The target is a TfoX/Sxy family protein from a Thermoleophilia bacterium.

Target sequence: MSPGTGAPEGMRNIGPTTAKWLTEVGIDSPERLRRVGAAEAYRMIKAWRPWDVTLILLWALEGAINDIDWIDVSPERRLELRREVDEVEPD

Starting minibinder sequence: MSKEEVRAAYNAMSEEEQEAIKEDAREFLREAFANGDGSTDEELEAVAESFKERYEGKYGETNAEAGFKMLLMENS

The two are predicted to dock like this:
Amino acid sequence: MSPGTGAPEGMRNIGPTTAKWLTEVGIDSPERLRRVGAAEAYRMIKAWRPWDVTLILLWALEGAINDIDWIDVSPERRLELRREVDEVEPD
Amino acid sequence: MSKEEVRAAYNAMSEEEQEAIKEDAREFLREAFANGDGSTDEELEAVAESFKERYEGKYGETNAEAGFKMLLMENS
């Protein structure tokens, strides 16, 4: 048994590295990722790995939740996500 | 290529070639995402090399690299 491997395995945009990162921060299933949301998941990973992530990870997480390719996350949604990330982080 | 070199090479292309390269790059990225690739910088670097190899015959090595990297920079 490998409780941390591959979850959320099989989600669009989520390869082995991103799946590992999600598991390390406690997001070990697709249902949990959907509950946590892309912005919070991104913040949790970035807090642990500030030099390893770009906004493409944020788009990838959003696309995974909605089953769309990250490049297709709309400009309007991207702005909403950036605001959500900024509202929780201290300025 | 530096970001400055990428921008210069990209801007030297016609608008028609710019659009063609970005559309090819977008489709290439969609294929990578379907296989679970392309959500990390390391994965995207590998995808960029594959794109360059596949499209150097169509666009030249420099232009293929510049077009792909310009698309990534626009999405970062």

All structures and effects on binding described here come from computer predictions of the complex, and none was measured.

## Step 1: R30H and E43S

The first step paired R30H with E43S, and the modelled interaction got weaker than in the starting design, which remained the reference. Arg30, on the binder's second helix, had formed salt bridges with the target's Asp69 and Asp72. Glu43, on the third helix, had only grazed target residues Gly15, Pro16 and Thr17. Histidine is shorter than arginine and mostly uncharged, so it probably served the aspartates poorly. However, the variant had no reliable pose, and the two edits could not be judged separately.

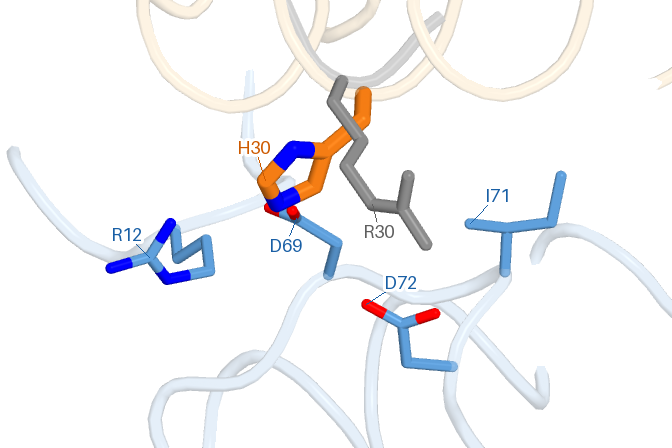
R30H, laid onto the earlier design's pose near target Arg12, Asp69, Ile71 and Asp72, with the old side chain in gray, the new one in orange and target residues in blue. Only one of the repeated predictions is pictured each time, with dashes for its possible hydrogen bonds; the text goes by what most predictions agree on, which may be fewer bonds.

## Step 2: S39E

S39E was predicted to diminish binding. Ser39, in the loop between the binder's second and third helices, had hydrogen-bonded to the target's Thr18 and to the backbone of its Asn13. The glutamate version could not be placed with confidence. A longer, charged side chain may not fit where a small hydroxyl sat so close to the target's backbone.

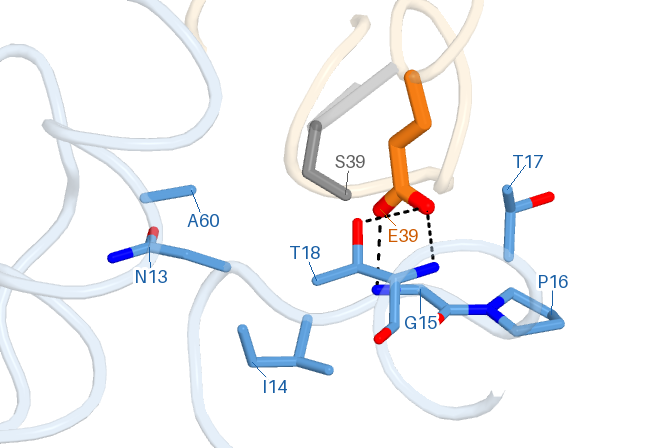
S39E beside the target stretch from Asn13 to Thr18.

## Step 3: L29Q and R30F

With L29Q and R30F together, the modelled interaction became much weaker. The binder's Leu29 had lightly touched target Ile71, next to the salt bridges made by Arg30. Glutamine made the first position polar, while phenylalanine removed the charge from the second. Either change could have hurt, and no dependable pose emerged to tell them apart.

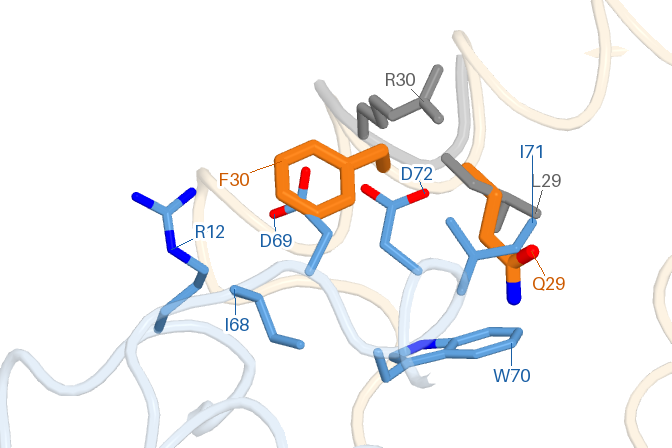
L29Q and R30F, laid onto the earlier design's pose near target Asp69, Trp70, Ile71 and Asp72.

## Step 4: R26W

Predicted binding fell with R26W. Arg26, one helical turn before Arg30 in the binder, had made only marginal contact with target Ile71. Tryptophan might seem a good partner for isoleucine, but it left the binder's placement uncertain. The ring's bulk or the lost positive charge may have mattered, though so faint a contact explains little.

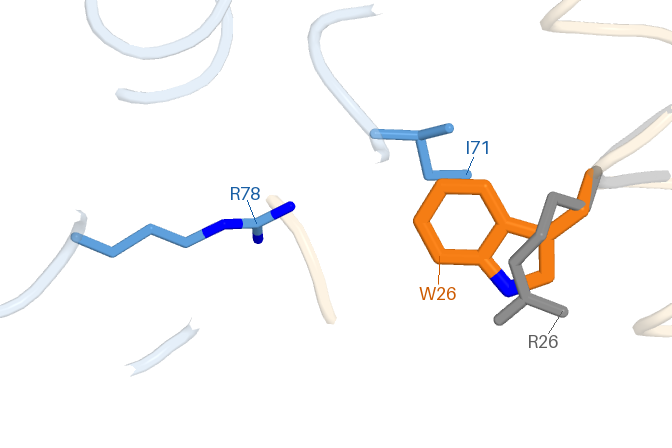
R26W, laid onto the earlier design's pose, with target Ile71 and Arg78.

## Step 5: G36Q and L71I

Combining G36Q and L71I left the modelled interaction about the same, and neither edit was kept. Gly36 in the binder's loop had shared a backbone hydrogen bond with target Gly15, whereas Gln36 made no consistent contact. On the binder's fourth helix, Leu71 had packed against the target's Ile71, which the new isoleucine only brushed.

The pose also moved. The binder's Phe33 left target Asp69 and Ile71, and its Gly38 lost a backbone hydrogen bond to target Trp70. In exchange, binder Asp37 settled against target Gly15 and Thr17 and hydrogen-bonded to the backbone of Thr18. Gains and losses apparently cancelled out.

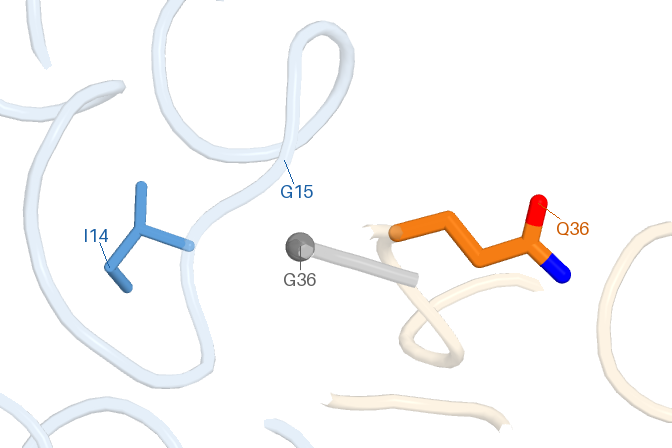
G36Q next to target Ile14 and Gly15.

## Step 6: L29K

L29K weakened the modelled interaction. Lysine put a charge where the binder's Leu29 had skimmed the hydrophobic side chain of target Ile71, and no clear binding pose resulted. Like the earlier glutamine, it may have been too polar for this spot, or for the binder's own core.

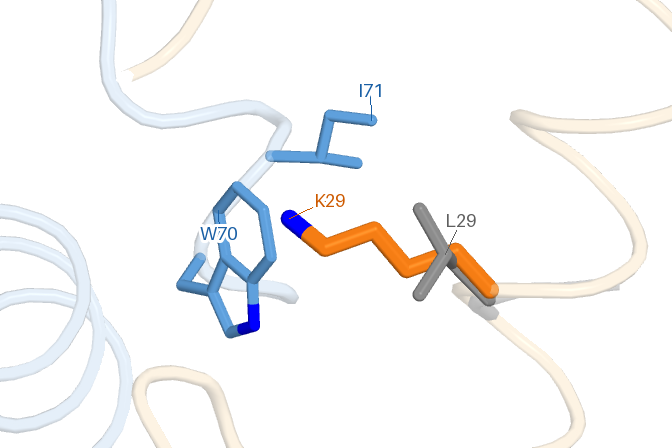
L29K, laid onto the earlier design's pose beside target Trp70 and Ile71.

## Step 7: R30K

The conservative edit R30K was predicted to reduce binding, and the resulting complex was poorly defined. Lysine keeps the positive charge but ends in a single amino group. Arginine's broad guanidinium group offers more hydrogen bond donors, which plausibly helped the binder engage target Asp69 and Asp72 at once.

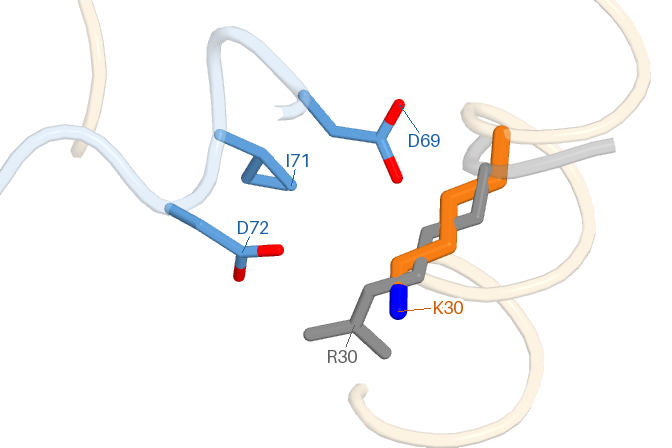
R30K facing target Asp69, Ile71 and Asp72.

## Step 8: N75D

After N75D, the modelled interaction was weaker. Asn75, at the end of the binder's fourth helix, had packed against target Trp70, hydrogen-bonded to Arg78 and made a backbone hydrogen bond with Trp59. Aspartate could in principle pair with that arginine, yet no trustworthy pose was found. It lacks asparagine's side-chain hydrogen bond donor, and its charge may be costly to bury beside tryptophans.

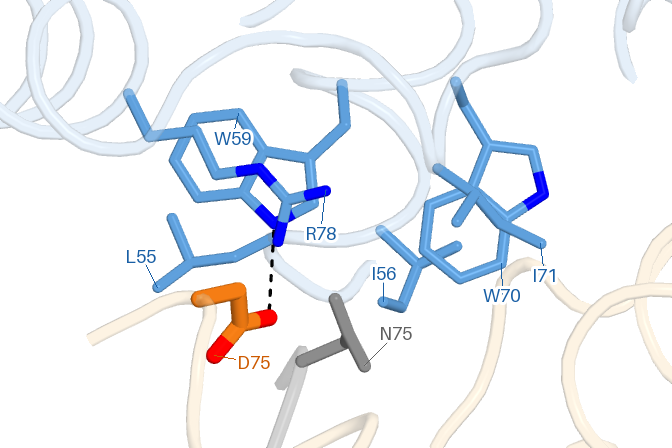
N75D among target Ile56, Trp59, Trp70 and Arg78.

## Step 9: R30Y

R30Y lowered predicted binding. Tyrosine can donate a hydrogen bond, but its neutral ring cannot form the binder's salt bridges with target Asp69 and Asp72. That is the likely reason, although the pose was too uncertain to confirm it.

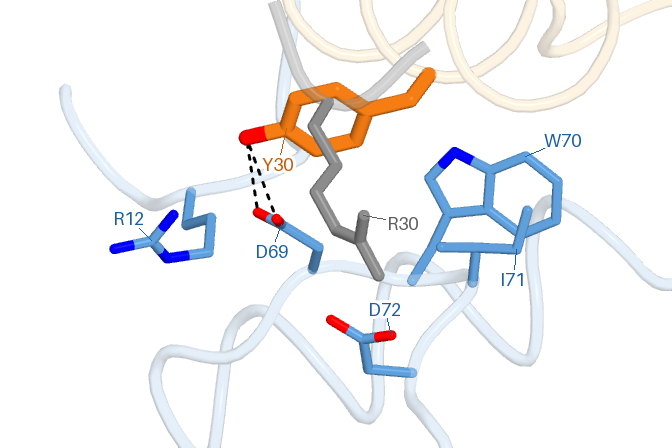
R30Y near target Asp69, Trp70, Ile71 and Asp72.

## Step 10: R26F

The modelled interaction also weakened with R26F, which gave no well-defined complex. Phenylalanine is smaller than tryptophan, but it was no substitute for the binder's Arg26 at the edge of target Ile71. Both results suggested that a flexible, charged side chain suited this position better than a rigid ring.

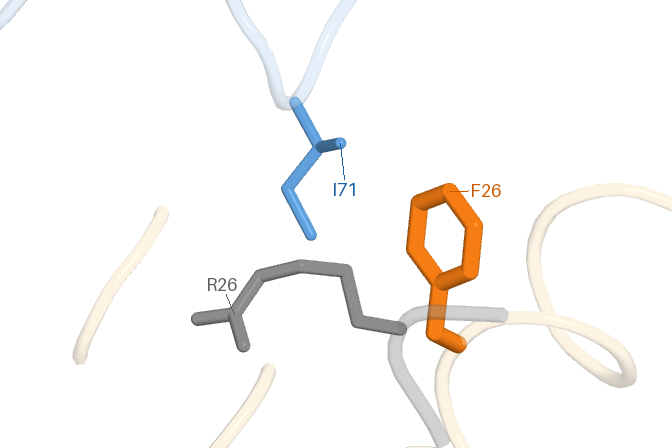
R26F alongside target Ile71.

## Step 11: R30D

R30D was predicted to diminish binding. It reversed the binder's charge opposite target Asp69 and Asp72, presumably turning attraction into repulsion. The variant did not settle into a credible pose.

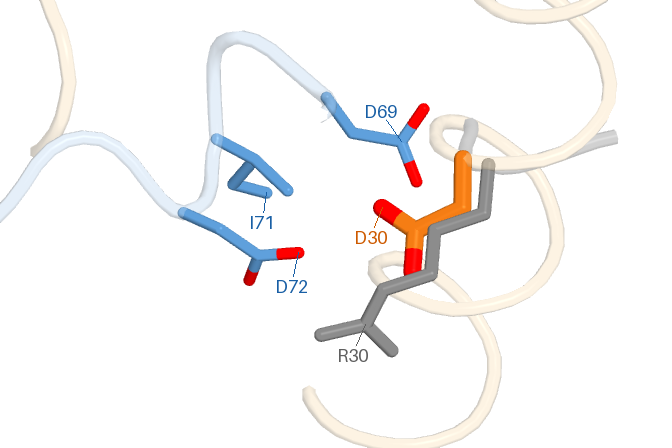
R30D, laid onto the earlier design's pose opposite target Asp69, Ile71 and Asp72.

## Step 12: R30H

Tried alone, R30H made the modelled interaction weaker and left the pose unresolved. The histidine was therefore enough to do harm without the E43S edit of step 1. It probably lacked both the reach and the steady charge that the target's two aspartates called for.

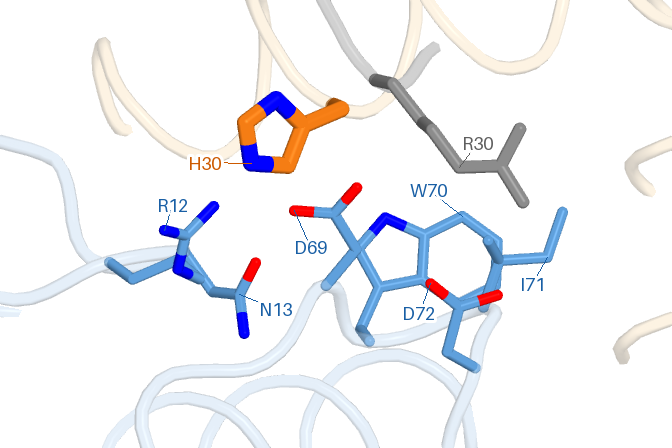
R30H with target Arg12, Asp69, Ile71 and Asp72.

## Step 13: L29Y and F33Y

The pair L29Y and F33Y reduced predicted binding. Phe33, just past the binder's second helix, had rested on target Asp69, Trp70 and Ile71, while Leu29 lay at the fringe of that patch. Two tyrosines added bulk and hydroxyl groups that may have crowded the site. With no secure pose, neither edit could be singled out.

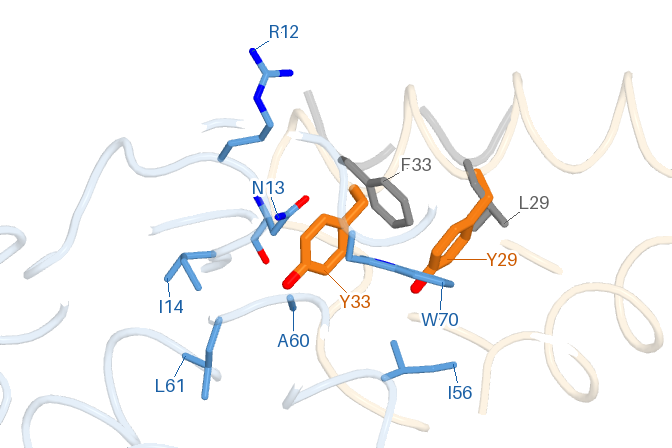
L29Y and F33Y, laid onto the earlier design's pose near target Arg12, Asn13, Ile56 and Trp70.

## Step 14: L72T

L72T gave a weaker modelled interaction. Leu72, on the binder's fourth helix, had packed against target Trp70. Threonine is smaller and partly polar, so it probably covered the indole ring less well, though its placement remained in doubt.

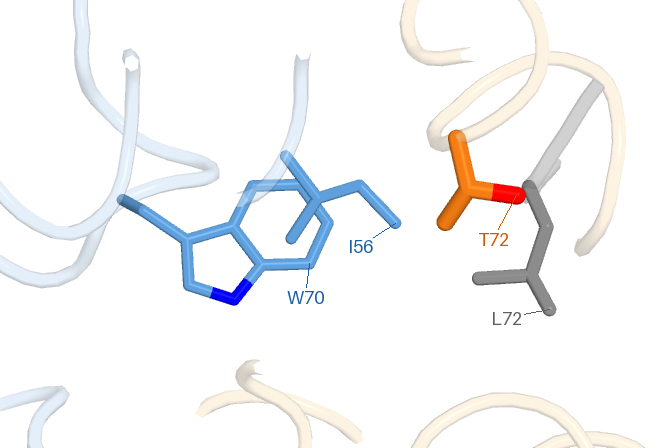
L72T near target Ile56 and Trp70.

## Step 15: F33R and L72I

Together, F33R and L72I were predicted to boost binding greatly, and this variant became the reference. The binder's Ile72 kept leucine's contact with target Trp70 and also reached Ile56. Isoleucine branches like threonine but is fully hydrophobic, which seems to suit that surface. Binder Arg33 gave up phenylalanine's packing on target Asp69, Trp70 and Ile71 and lay near the target's Arg12, a pairing of like charges that does not explain the gain.

The binder shifted too. Its Asp37 and Glu43 gained hydrogen bonds to target Thr18 and Thr17, respectively, and its Ser39 packed against target Trp21. Hydrogen bonds from binder Gly36, Gly38 and Ser39 to target Gly15, Trp70 and Asn13 were lost. Neither edit was tested alone, so the credit belongs to the pair.

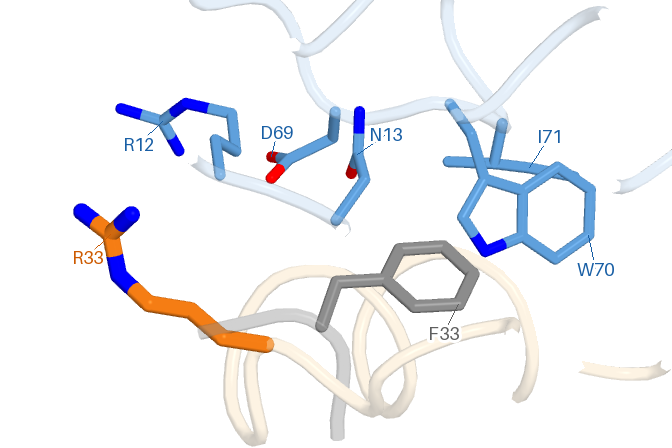
F33R among target Arg12, Asn13, Asp69, Trp70 and Ile71.

## Step 16: R26F and S39L

Adding R26F and S39L to the new reference made the modelled interaction far weaker. In that reference, the binder's Arg26 packed on target Ile71 and its Ser39 on target Trp21. Larger hydrophobic groups might have extended both contacts, but no convincing pose remained. R26F had already hurt on its own in the starting design, and leucine, like glutamate, may have been too large for position 39. Their separate shares were unknown.

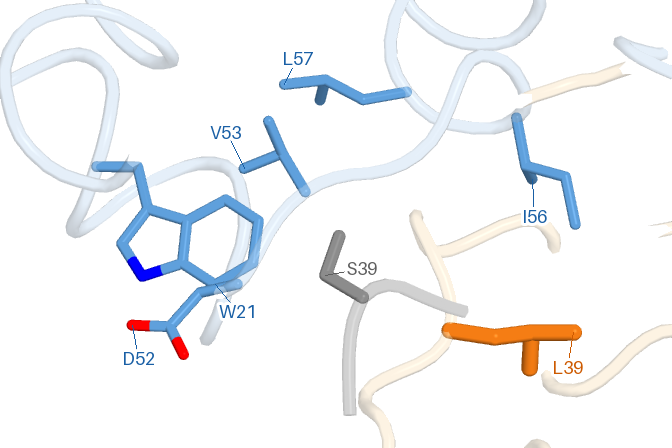
S39L near target Trp21, Asp52, Val53, Ile56 and Leu57.

## Step 17: D37G

The modelled interaction got stronger with D37G, and the edit was carried forward. Asp37 in the binder's loop had packed on target Thr17 and hydrogen-bonded to its backbone and to Thr18. Glycine gave up all of this and made only slight contact with target Asn13 and Trp70.

As the pose adjusted, binder Leu29 packed onto target Ile71 and binder Leu44 onto target Ile56. Contacts from the binder's Ser39, Glu43 and Ile72 to target Trp21, Thr17 and Ile56, respectively, fell away. This trade does not clearly account for the improvement, but glycine's flexibility may have let the loop and helices seat more comfortably.

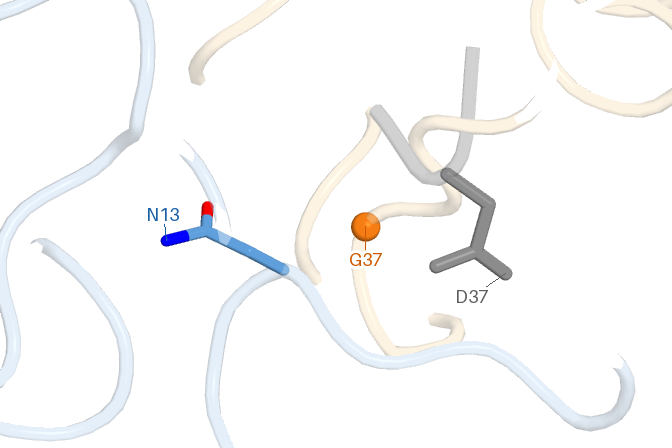
D37G near target Asn13, with the old binder laid onto the new pose.

## Step 18: R30K

Applied to the updated reference, R30K was predicted to diminish binding and was dropped. This time the pose was interpretable. Like arginine, the binder's Lys30 packed against target Asp69 and formed a salt bridge with Asp72, but nearby Leu29 lost its packing on target Ile71. Arginine's shape, beyond its charge, may help hold this helix in position.

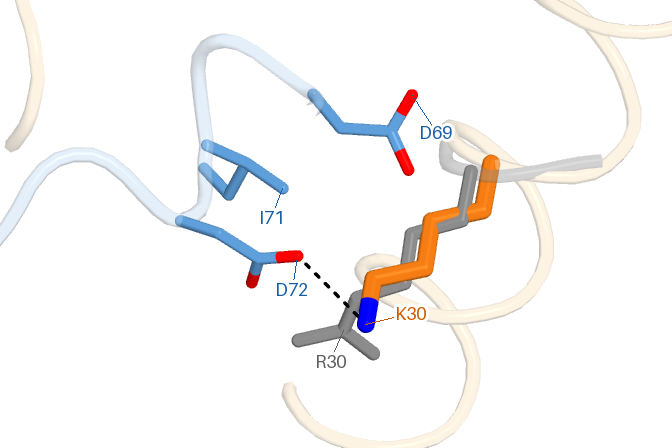
R30K against target Asp69, Ile71 and Asp72.

## Step 19: L44Q

L44Q strengthened the modelled interaction and joined the reference. Leu44, on the binder's third helix, had packed on target Ile56, which glutamine only just reached. The binder's Ile72 regained its contact with Ile56, while its Arg30 packed on target Ile71 and its Gly37 made a backbone hydrogen bond to target Trp70. Binder Leu29 and Thr40 lost their packing on target Ile71 and Thr17, respectively. Loosening one hydrophobic contact may have made room for a better fit elsewhere.

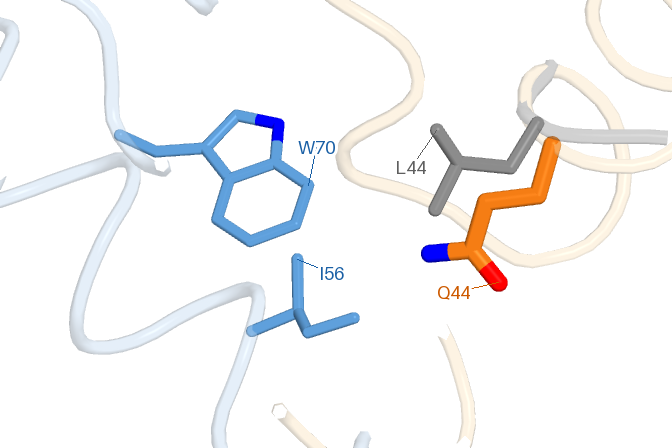
L44Q near target Ile56 and Trp70.

## The final design

The best design carried F33R, D37G, L44Q and L72I. It was predicted to bind far more strongly than the starting design, with a confidently modelled interface.

Final sequence: MSKEEVRAAYNAMSEEEQEAIKEDAREFLREARANGGGSTDEEQEAVAESFKERYEGKYGETNAEAGFKMLIMENS

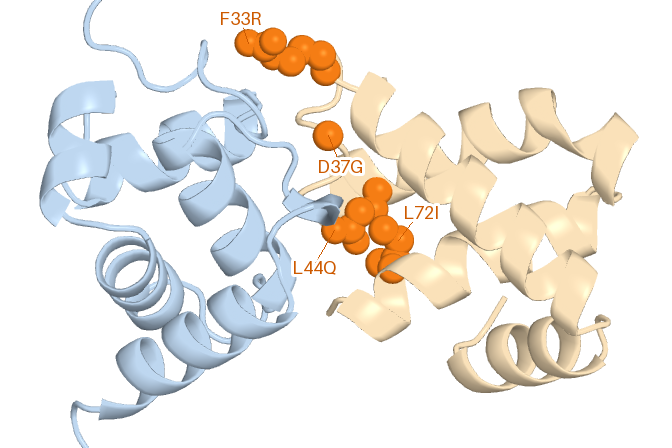
The whole final complex, with the target in pale blue, the binder in pale orange and the side chains that differ from the start as orange spheres.

## What this target wants from a binder

The predictions favored hydrophobic cover for the target's Ile56, Trp70 and Ile71. In the final model, the binder's Ile72 and Asn75 packed on Ile56 and Trp70, its Leu29 on Trp70, and its Arg26, Arg30 and Leu71 on Ile71. Aliphatic side chains suited binder positions 29 and 72, where lysine and threonine, respectively, reduced predicted binding.

Opposite the target's Asp69 and Asp72, the clear preference was arginine at binder position 30, which outperformed even lysine. Binder position 75 favored a neutral asparagine, hydrogen-bonded to target Arg78 and, through a backbone bond, to Trp59.

In the binder's loop, small residues fared best at positions 37 and 39, with Gly37 hydrogen-bonded to target Trp70 and Ser39 to the backbone of Asn13. Binder Thr40 and Ser76 added packing on target Trp21 and Thr54. Glutamine was preferred to leucine at binder position 44. Binder Arg33 hydrogen-bonded to the backbone of target Gly10 despite the nearby Arg12, but its value was only seen together with Ile72.

The models argued against replacing the binder's Arg30, putting aromatic rings at position 26, enlarging Ser39 or introducing a negative charge at position 75.